The target is a DUF1643 domain-containing protein.

Target sequence: MEILPVRQVVRCVPETYGTHRYLLEVRLREEALSGPRLAVILKNPSTASAVKSDPTIGKVEAWARRRNFATLLYVNLFAVRSTRPTPLNDWDYTYAVGPENDFYIREAAAQADTVVVAWGNSNGIDPARYDRRIREVLALLDGYRLQTVGEPTRRGYPRHGLLWNNEPELRDFSYFG

Starting minibinder sequence: MRMSIFIRFSFHVFFSIFVKNGETNIILGVREGEEYRFFPYKFPASDERRLREAFEDVRRILEENRYLLQ

In silico complex, binder last:
């Protein structure tokens, strides 16, 4: 008999599905409201509703459970929903980022015990736009300890959460851009 | 148990308060145009004087930015 892991969506902002998702907060353990909290900063949310069958979410949560995190806080470089990254080139920059995004990124980092950056390579997003956003987010998070899971990509970006194939170790983040 | 309160006063003004590791954390975020200004406060959770001072400071900032509250 297979027992499904506990998973409860505590907060999704906005609550009504739309063009953007600024924050997804998920509880991973039934009994622990005060256990360790992990914030993960990804590239952008997918267009899939909710949090099932999303490969990235599945990988990140599996890793977080093995590390005994009680809560995950998902935020993104760009809050606009898109399954592929290339449409982000065509939208207005402020629209792609989302006007409320910086607040939720800062709040997630402040609430977390561990902050992981996991946005990956640009994957077709204009590199100048991508690196601009990364620098804005790094400035926003000045003073926070930022970590990655595994080694950086060949281009020097933190490994995307989809690629967390049982990587065991957190590493301090260094940005080479 | 961690308790947090989040208040969105408008599209431009956000407030969060929570306790973490025995410390009260308050974040007031004010966005004007594309610029965010953050007003963080952090002090021991038992420090009622600093809590009062932080709320007074937050009130002053909200008054100064009333036009962003609609």
């Amino acid at each position: 008999m297979e027992i499904l892991p506990v998973r409860q969506v505590v907060r999704c902002v906005p609550e009504t599905y739309g063009t953007h998702r600024y924050l997804l907060e998920v509880r991973l353990r039934e009994e622990a409201l005060s256990g360790p909290r992990l914030a993960v900063i990804l590239k952008n949310p997918s267009t899939a509703s909710a949090v099932k069958s999303d490969p990235t979410i599945g990988k990140v949560e599996a890793w977080a459970r093995r590390r005994n995190f009680a809560t995950l806080l998902y935020v993104n470089l760009f809050a606009v929903r898109s399954t592929r990254p290339t449409p982000l080139n065509d939208w207005d920059y402020t629209y792609a980022v989302g006007p409320e995004n910086d607040f939720y990124i800062r709040e997630a980092a402040a609430q977390a015990d561990t902050v992981v950056v996991a946005w990956g390579n640009s994957n077709g997003i204009d590199p100048a736009r991508y690196d601009r956003r990364i620098r804005e987010v790094l400035a926003l998070l000045d003073g926070y300890r930022l970590q990655t899971v595994g080694e950086p990509t060949r281009r020097g970006y933190p490994r995307h959460g989809l690629l967390w194939n049982n990587e065991p170790e957190l590493r301090d983040f260094s940005y080479f851009g | 148990m961690r308790m947090s309160i989040f208040i969105r006063f408008s599209f431009h003004v956000f407030f969060s308060i929570f306790v973490k590791n025995g410390e009260t954390n308050i974040i007031l975020g004010v966005r004007e145009g594309e610029e965010y200004r953050f007003f963080p406060y952090k002090f021991p959770a038992s420090d009622e004087r600093r809590l009062r001072e932080a709320f007074e400071d937050v009130r002053r900032i909200l008054e100064e930015n009333r036009y962003l509250l609609q």

All structures and binding outcomes described here are computed predictions, and none has been measured.

The replacement F6->R alters the binder's first strand, where F6 rests against the target's F103 and Y104. It is expected to leave affinity about the same, so the starting design stays. R6 lies against target E107, close to the like charge of target R11. Elsewhere, binder R2 loses its salt bridge to target D113, and binder R31 parts from target P99. The aromatic contacts of position 6 appear dispensable.

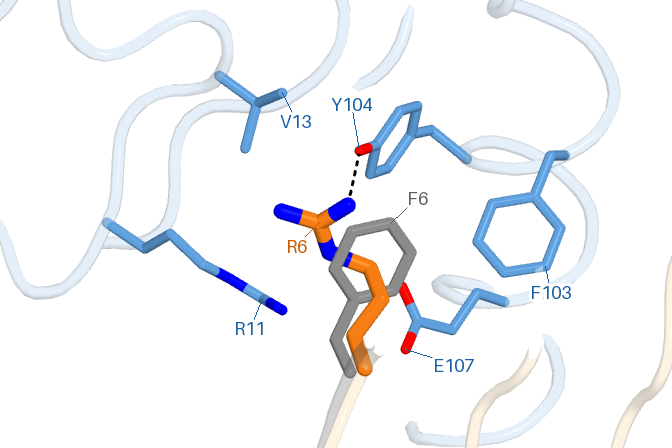
F6->R is shown with target R11, F103, Y104 and E107, with the old side chain in gray, the new one in orange and target residues in blue. These views use one predicted model apiece and draw its polar contacts as dashes; some don't hold up in repeat predictions, and the text doesn't count them.

On the same strand, S4->Y replaces a serine that only grazes target Q111. Predicted binding gets worse, and the variant is set aside. The binder can no longer be placed reliably, so no new contacts can be described. One possibility is that this spot lacks room for a large ring.

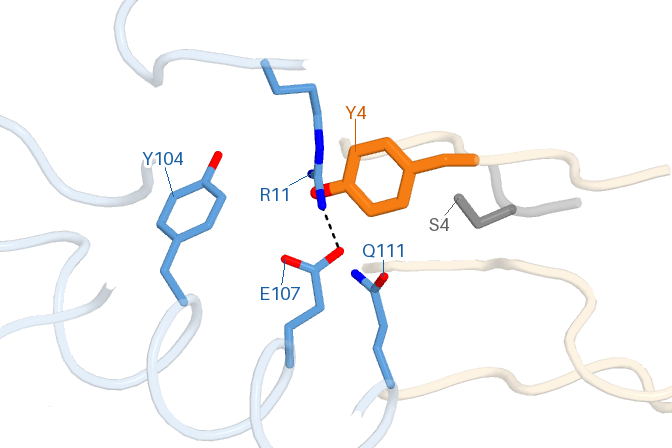
S4->Y is shown with target R11, Y104, E107 and Q111.

Consider F6->Y, which adds a hydroxyl to the binder ring lying against target F103 and Y104. It leaves modelled binding essentially alone and is not kept. Y6 preserves the aromatic contacts and forms a hydrogen bond to Y104. That bond may bring little because the groups involved could bond to water just as well.

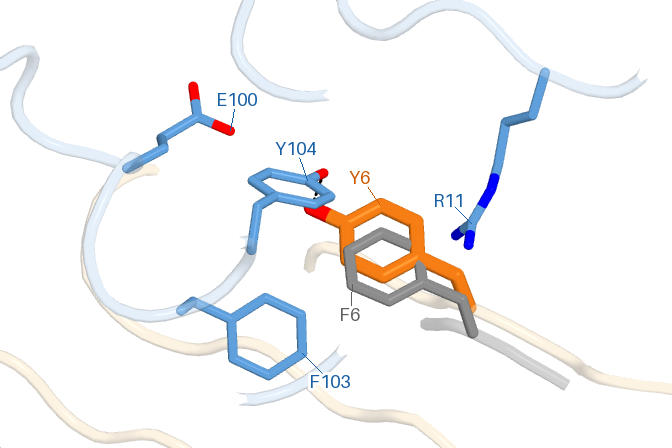
F6->Y is shown with target R11, E100, F103 and Y104.

In the binder's fourth strand, P40->E replaces a proline that scarcely reaches target R106. With this replacement, the predicted hold on the target tightens, and the variant becomes the best design so far. E40 forms a salt bridge with R106. Binder F6 also gains contact with target R11 and E107, and binder I27 with E107. Pairing opposite charges is the likely benefit, although removing a proline may also help the strand.

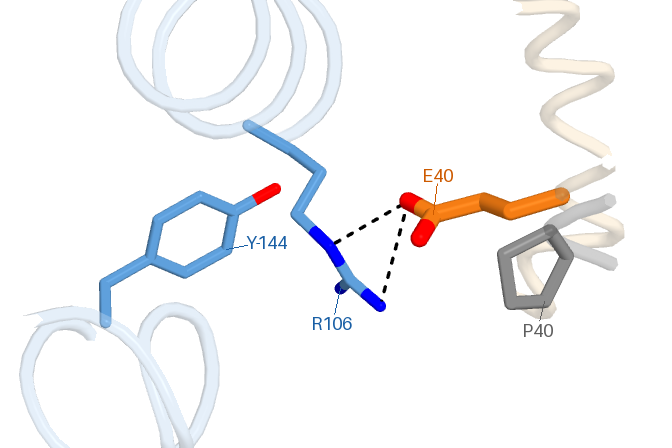
P40->E is shown with target R106 and Y144.

Y36->Q removes a fourth-strand ring that lies against target D102 and F103 and hydrogen bonds to the backbone of target P99. Set against the best design so far, the variant is predicted to be a roughly equivalent binder, and Y36 stays. Q36 makes no lasting contact with the target, which suggests that the tyrosine's interactions contribute little on balance in this design.

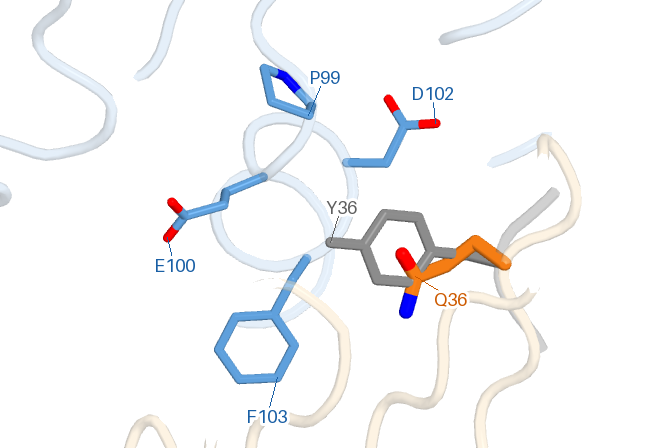
Y36->Q is shown with target P99, E100, D102 and F103.

F15->L and S16->A come together in the binder's second strand. F15 only brushes target F103, while S16 touches and hydrogen bonds to target E107. The pair is expected to leave affinity intact and is not carried forward. L15 remains marginal, A16 touches E107 without the hydrogen bond, and binder I27 loses contact with E107. The serine hydroxyl seems unnecessary, unless the two replacements offset each other.

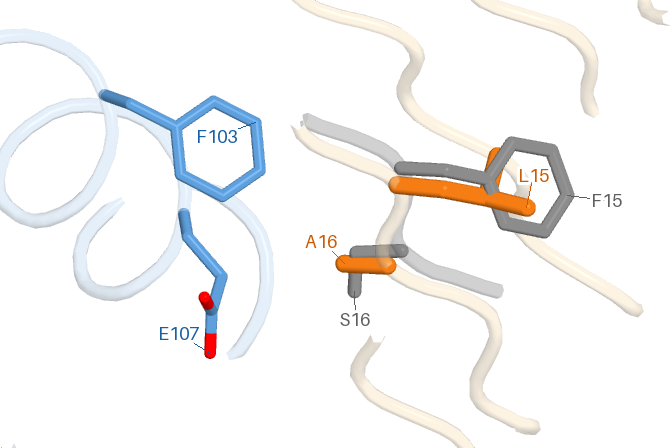
F15->L and S16->A are shown with target F103 and E107.

R2->F is combined with F14->L. Binder R2, in a loop, sits against the similarly charged target R37, and F14, in the second strand, contacts target E100 and F103. For this pair, predicted binding gets far better, and both replacements enter the best design so far. F2 lies against target R37 and Q111, and its backbone hydrogen bonds to that of target L33. L14 keeps the earlier contacts and adds target Y104, while binder Y36 shifts from target P99 and D102 to E100. Relief of charge repulsion and a better fit at position 14 are both plausible, and this variant cannot separate them.

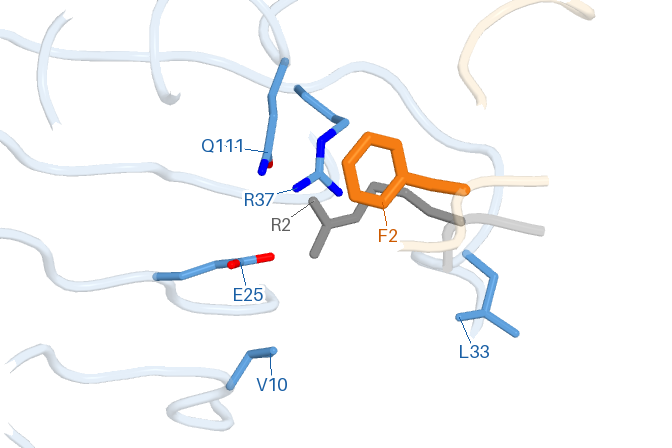
R2->F is shown with target L33, R37 and Q111.

Consider E40->K, which reverses the charge of the binder residue paired with target R106. It worsens computed binding, so E40 is retained. K40 still touches R106, but neighbouring positive charges take the place of the salt bridge, and binder L14 loses contact with target Y104. Together with the gain from P40->E, this suggests that negative charge matters here, beyond the mere removal of proline.

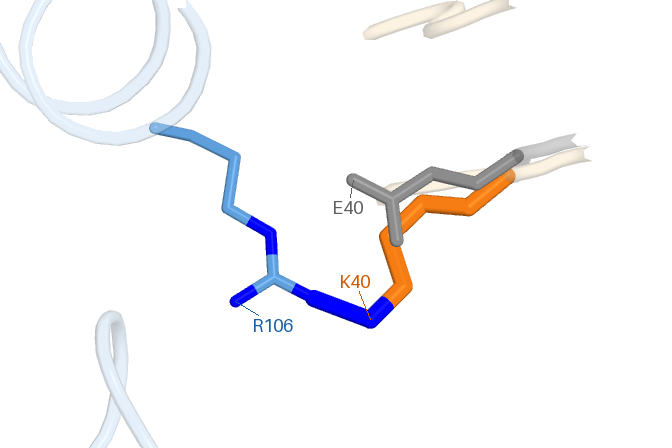
E40->K is shown with target R106.

K20->Y replaces a second-strand lysine that touches target Q111 and hydrogen bonds to the backbone of target A110 and A112. The binder's modelled hold is about unchanged, and K20 stays. Y20 lies against target R37 and D113, with hydrogen bonds to D113 and the backbone of target G35. The new interactions probably make up for the old ones.

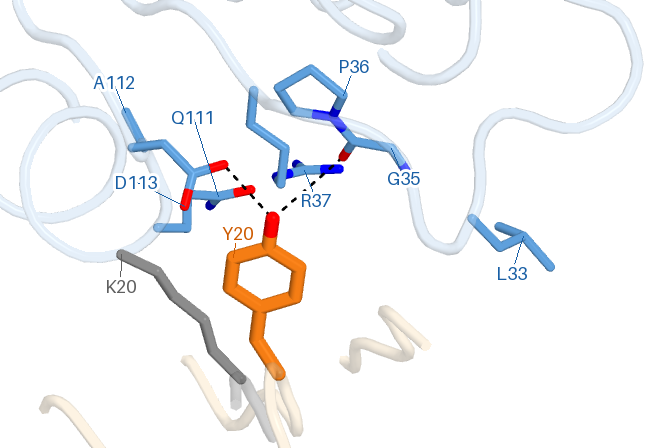
K20->Y is shown with target G35, R37, Q111, A112 and D113.

In the binder's third strand, I27->M replaces a branched side chain that contacts target E107. Compared with the best design so far, the variant is predicted to bind about equally well, and it is not adopted. M27 reaches target F103 and R106 as well as E107, while binder K20 loses its hydrogen bond to target A112. Flexible methionine seems to adapt to the available space without a net benefit.

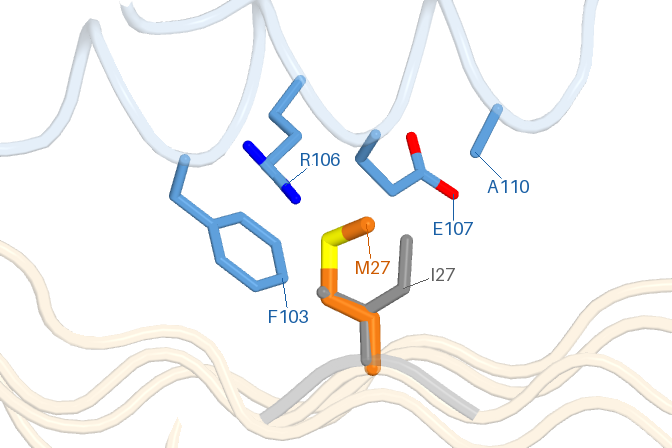
I27->M is shown with target F103, R106, E107 and A110.

I27->Y is paired with E34->S. Binder I27 rests on target E107, and the binder's loop residue E34 touches and hydrogen bonds to target T94. Together the replacements are expected to lower affinity sharply, and neither is kept. Y27 meets target A110 instead of E107, and S34 finds no steady partner. A poorly fitting ring, the lost link to T94, or both could be responsible.

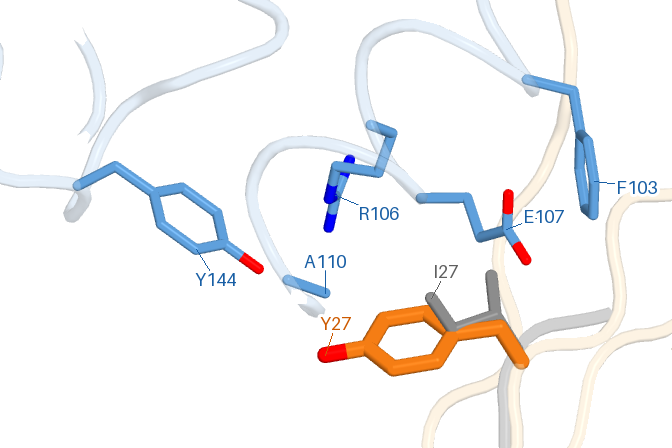
I27->Y is shown with target F103, R106, E107 and A110.

F11->D changes a binder loop residue that has only glancing contact with target E100. Here predicted binding gets better, and D11 joins the best design so far. The aspartate sits near the like charge of E100, which would ordinarily be unfavorable, so its own contacts do not explain the result. Binder R8 gains a hydrogen bond to target Y104, and the benefit may therefore be indirect, perhaps through the shape of the loop.

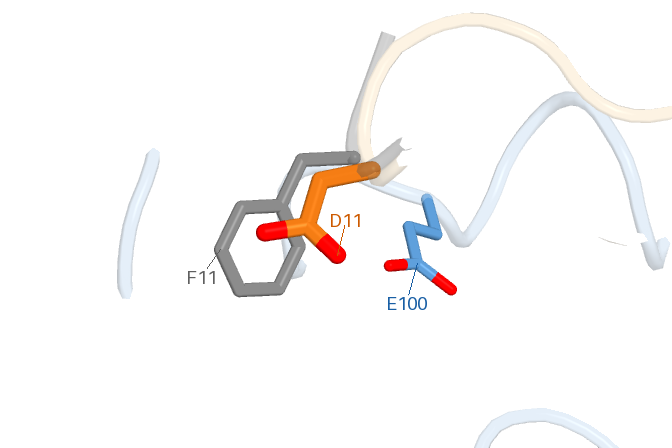
F11->D is shown with target E100.

Consider L14->G, which removes the binder side chain touching target E100, F103 and Y104. It leaves computed binding about where it was, and L14 is retained. G14 hardly reaches F103. Binder R8 and K20 lose hydrogen bonds to target Y104 and A110, respectively, but binder D11 is no longer close to E100, and binder Y36 gains contact with target D102. These shifts may balance out, and filling position 14 appears unnecessary.

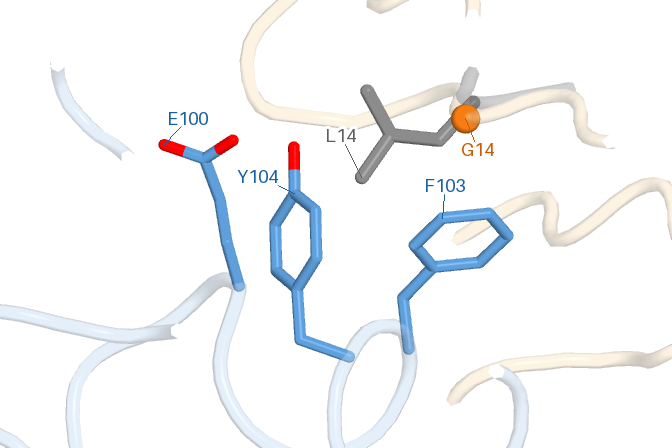
L14->G is shown with target E100, F103 and Y104.

F2->S and Y36->N exchange two binder rings for small polar groups. F2 contacts target R37 and Q111 and bonds through its backbone to target L33, while Y36 lies against target E100 and F103. With both replacements, the predicted hold loosens, and the variant is dropped. S2 only skims L33, and N36 only skims target P99 and D102. Other losses include a salt bridge from binder K20 to target D113. The earlier tolerance of Y36->Q points toward position 2 as the cause, but that result comes from a different design, and neither replacement is isolated here.

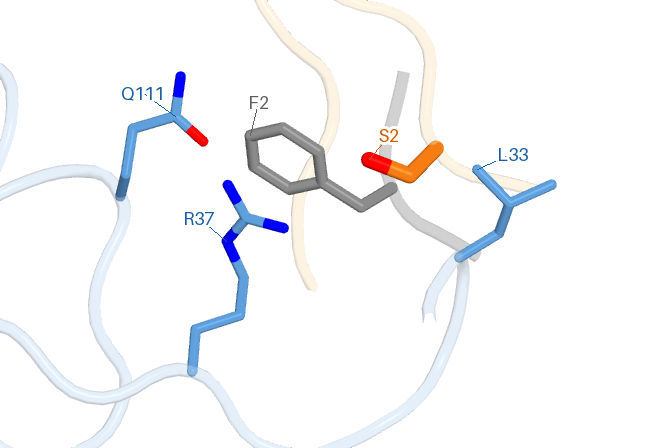
F2->S is shown with target L33, R37 and Q111.

M1->N accompanies F38->K. Binder M1 lightly brushes target L33 and S34, whereas F38, in the fourth strand, nestles against target F103, R106 and L140. Set against the best design so far, the variant is predicted to be a far weaker binder and is discarded. No dependable bound arrangement emerges. Putting a positive charge in place of a ring beside hydrophobic residues and R106 is the likelier cause, although a contribution from M1->N cannot be excluded.

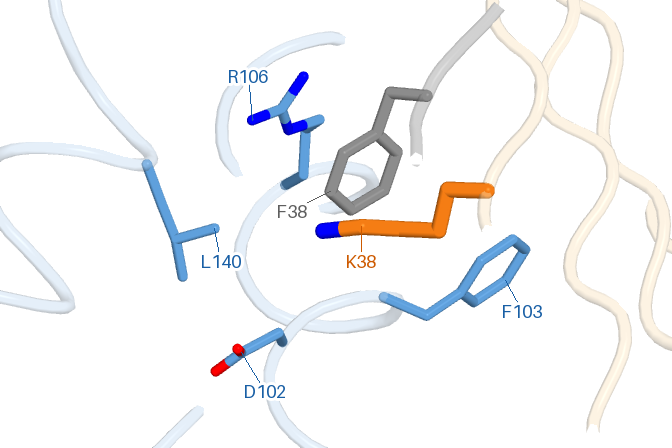
F38->K is shown with target D102, F103, R106 and L140.

L14->F restores the starting residue where the binder's leucine contacts target E100, F103 and Y104. It is expected to lower affinity greatly, so L14 stays. F14 touches E100 and F103 but not Y104. Binder R8 loses its hydrogen bond to Y104, binder I27 leaves target E107, and binder Y36 moves back toward target P99 and D102. Since both leucine and glycine are tolerated, the ring's bulk probably disturbs the surrounding fit. This also suggests that F14->L contributes to the large gain seen when it is paired with R2->F.

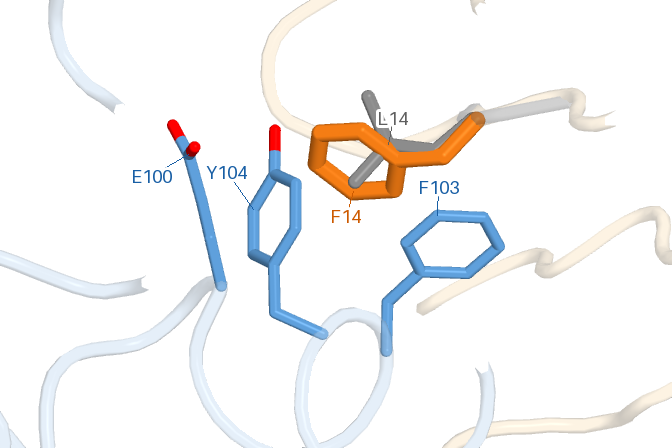
L14->F is shown with target E100, F103 and Y104.

Y36->K places a positive charge where the binder's tyrosine meets target E100 and F103. Modelled binding gets worse, and the replacement is not kept. K36 forms a salt bridge with target D102, but binder K20 loses its hydrogen bond to target A110, and binder E34 sits less closely against target T94. Added contacts at binder I27, F38 and E40 do not compensate. Because glutamine is tolerated in an earlier design, the cost may come from lysine's charge or the rearrangement it causes, more than from losing the ring.

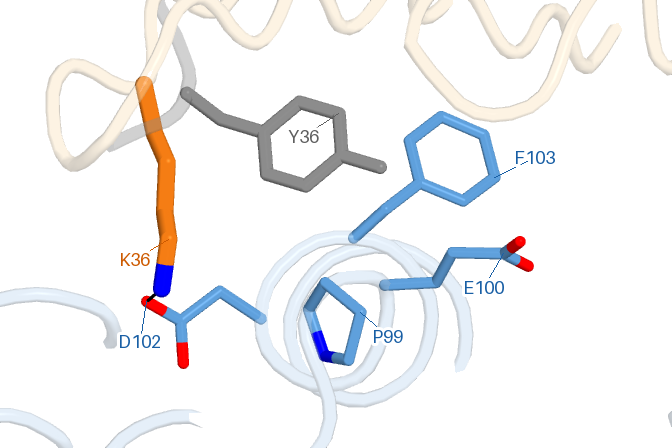
Y36->K is shown with target P99, E100, D102 and F103.

Consider I27->W, which puts a large ring system in place of the binder isoleucine touching target E107. It makes predicted binding far worse, and I27 remains. W27 lies against target R106 and A110 instead. Binder K20 loses its hydrogen bonds to the backbone of target A110 and A112, and binder R8 loses its bond to target Y104. Rigid aromatic bulk probably forces the surfaces out of alignment, which fits both the tolerance of methionine and the decline in the variant containing I27->Y.

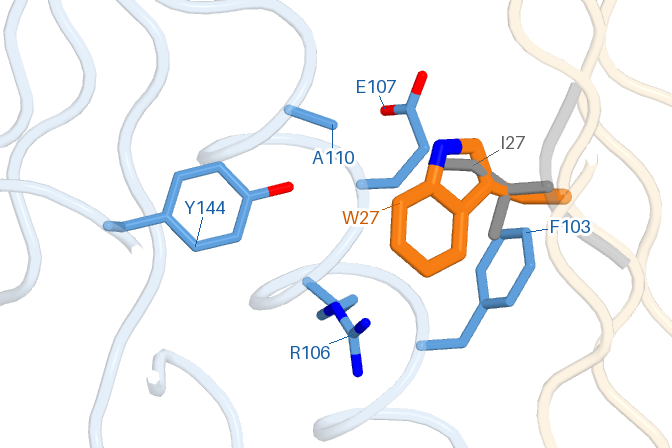
I27->W is shown with target F103, R106, E107 and A110.

The best design overall carries R2->F, F11->D, F14->L and P40->E. It is predicted to bind far better than the starting design, and its interface is modelled with confidence.

Final sequence: MFMSIFIRFSDHVLFSIFVKNGETNIILGVREGEEYRFFEYKFPASDERRLREAFEDVRRILEENRYLLQ

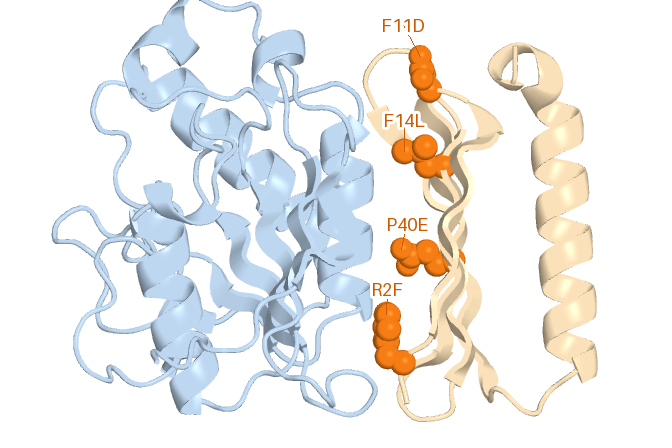
The final complex is shown with the target in pale blue, the binder in pale orange and the side chains that differ from the start as orange spheres.

The predictions favor a binder whose strands cover the target's helical surface from E100 to Q111. The clearest preferences are an acidic side chain at binder position 40, facing target R106, and nonaromatic side chains at positions 14 and 27. Leucine or even glycine suits 14, and isoleucine or methionine suits 27. Aspartate is favored over phenylalanine at loop position 11, for uncertain reasons. Phenylalanine appears useful at 38, against target F103, R106 and L140, and at 2, against target R37 and Q111, although both inferences rest on paired replacements. Binder positions 6 and 20 accept the alternatives tried, as do 15 and 16 together.

The predictions disfavor aromatic rings at binder positions 14 and 27, tyrosine at 4, and lysine at 36, 40 and probably 38. They also favor judging a side chain by its effect on the whole interface, since a new hydrogen bond or salt bridge can leave predicted affinity unchanged or lower.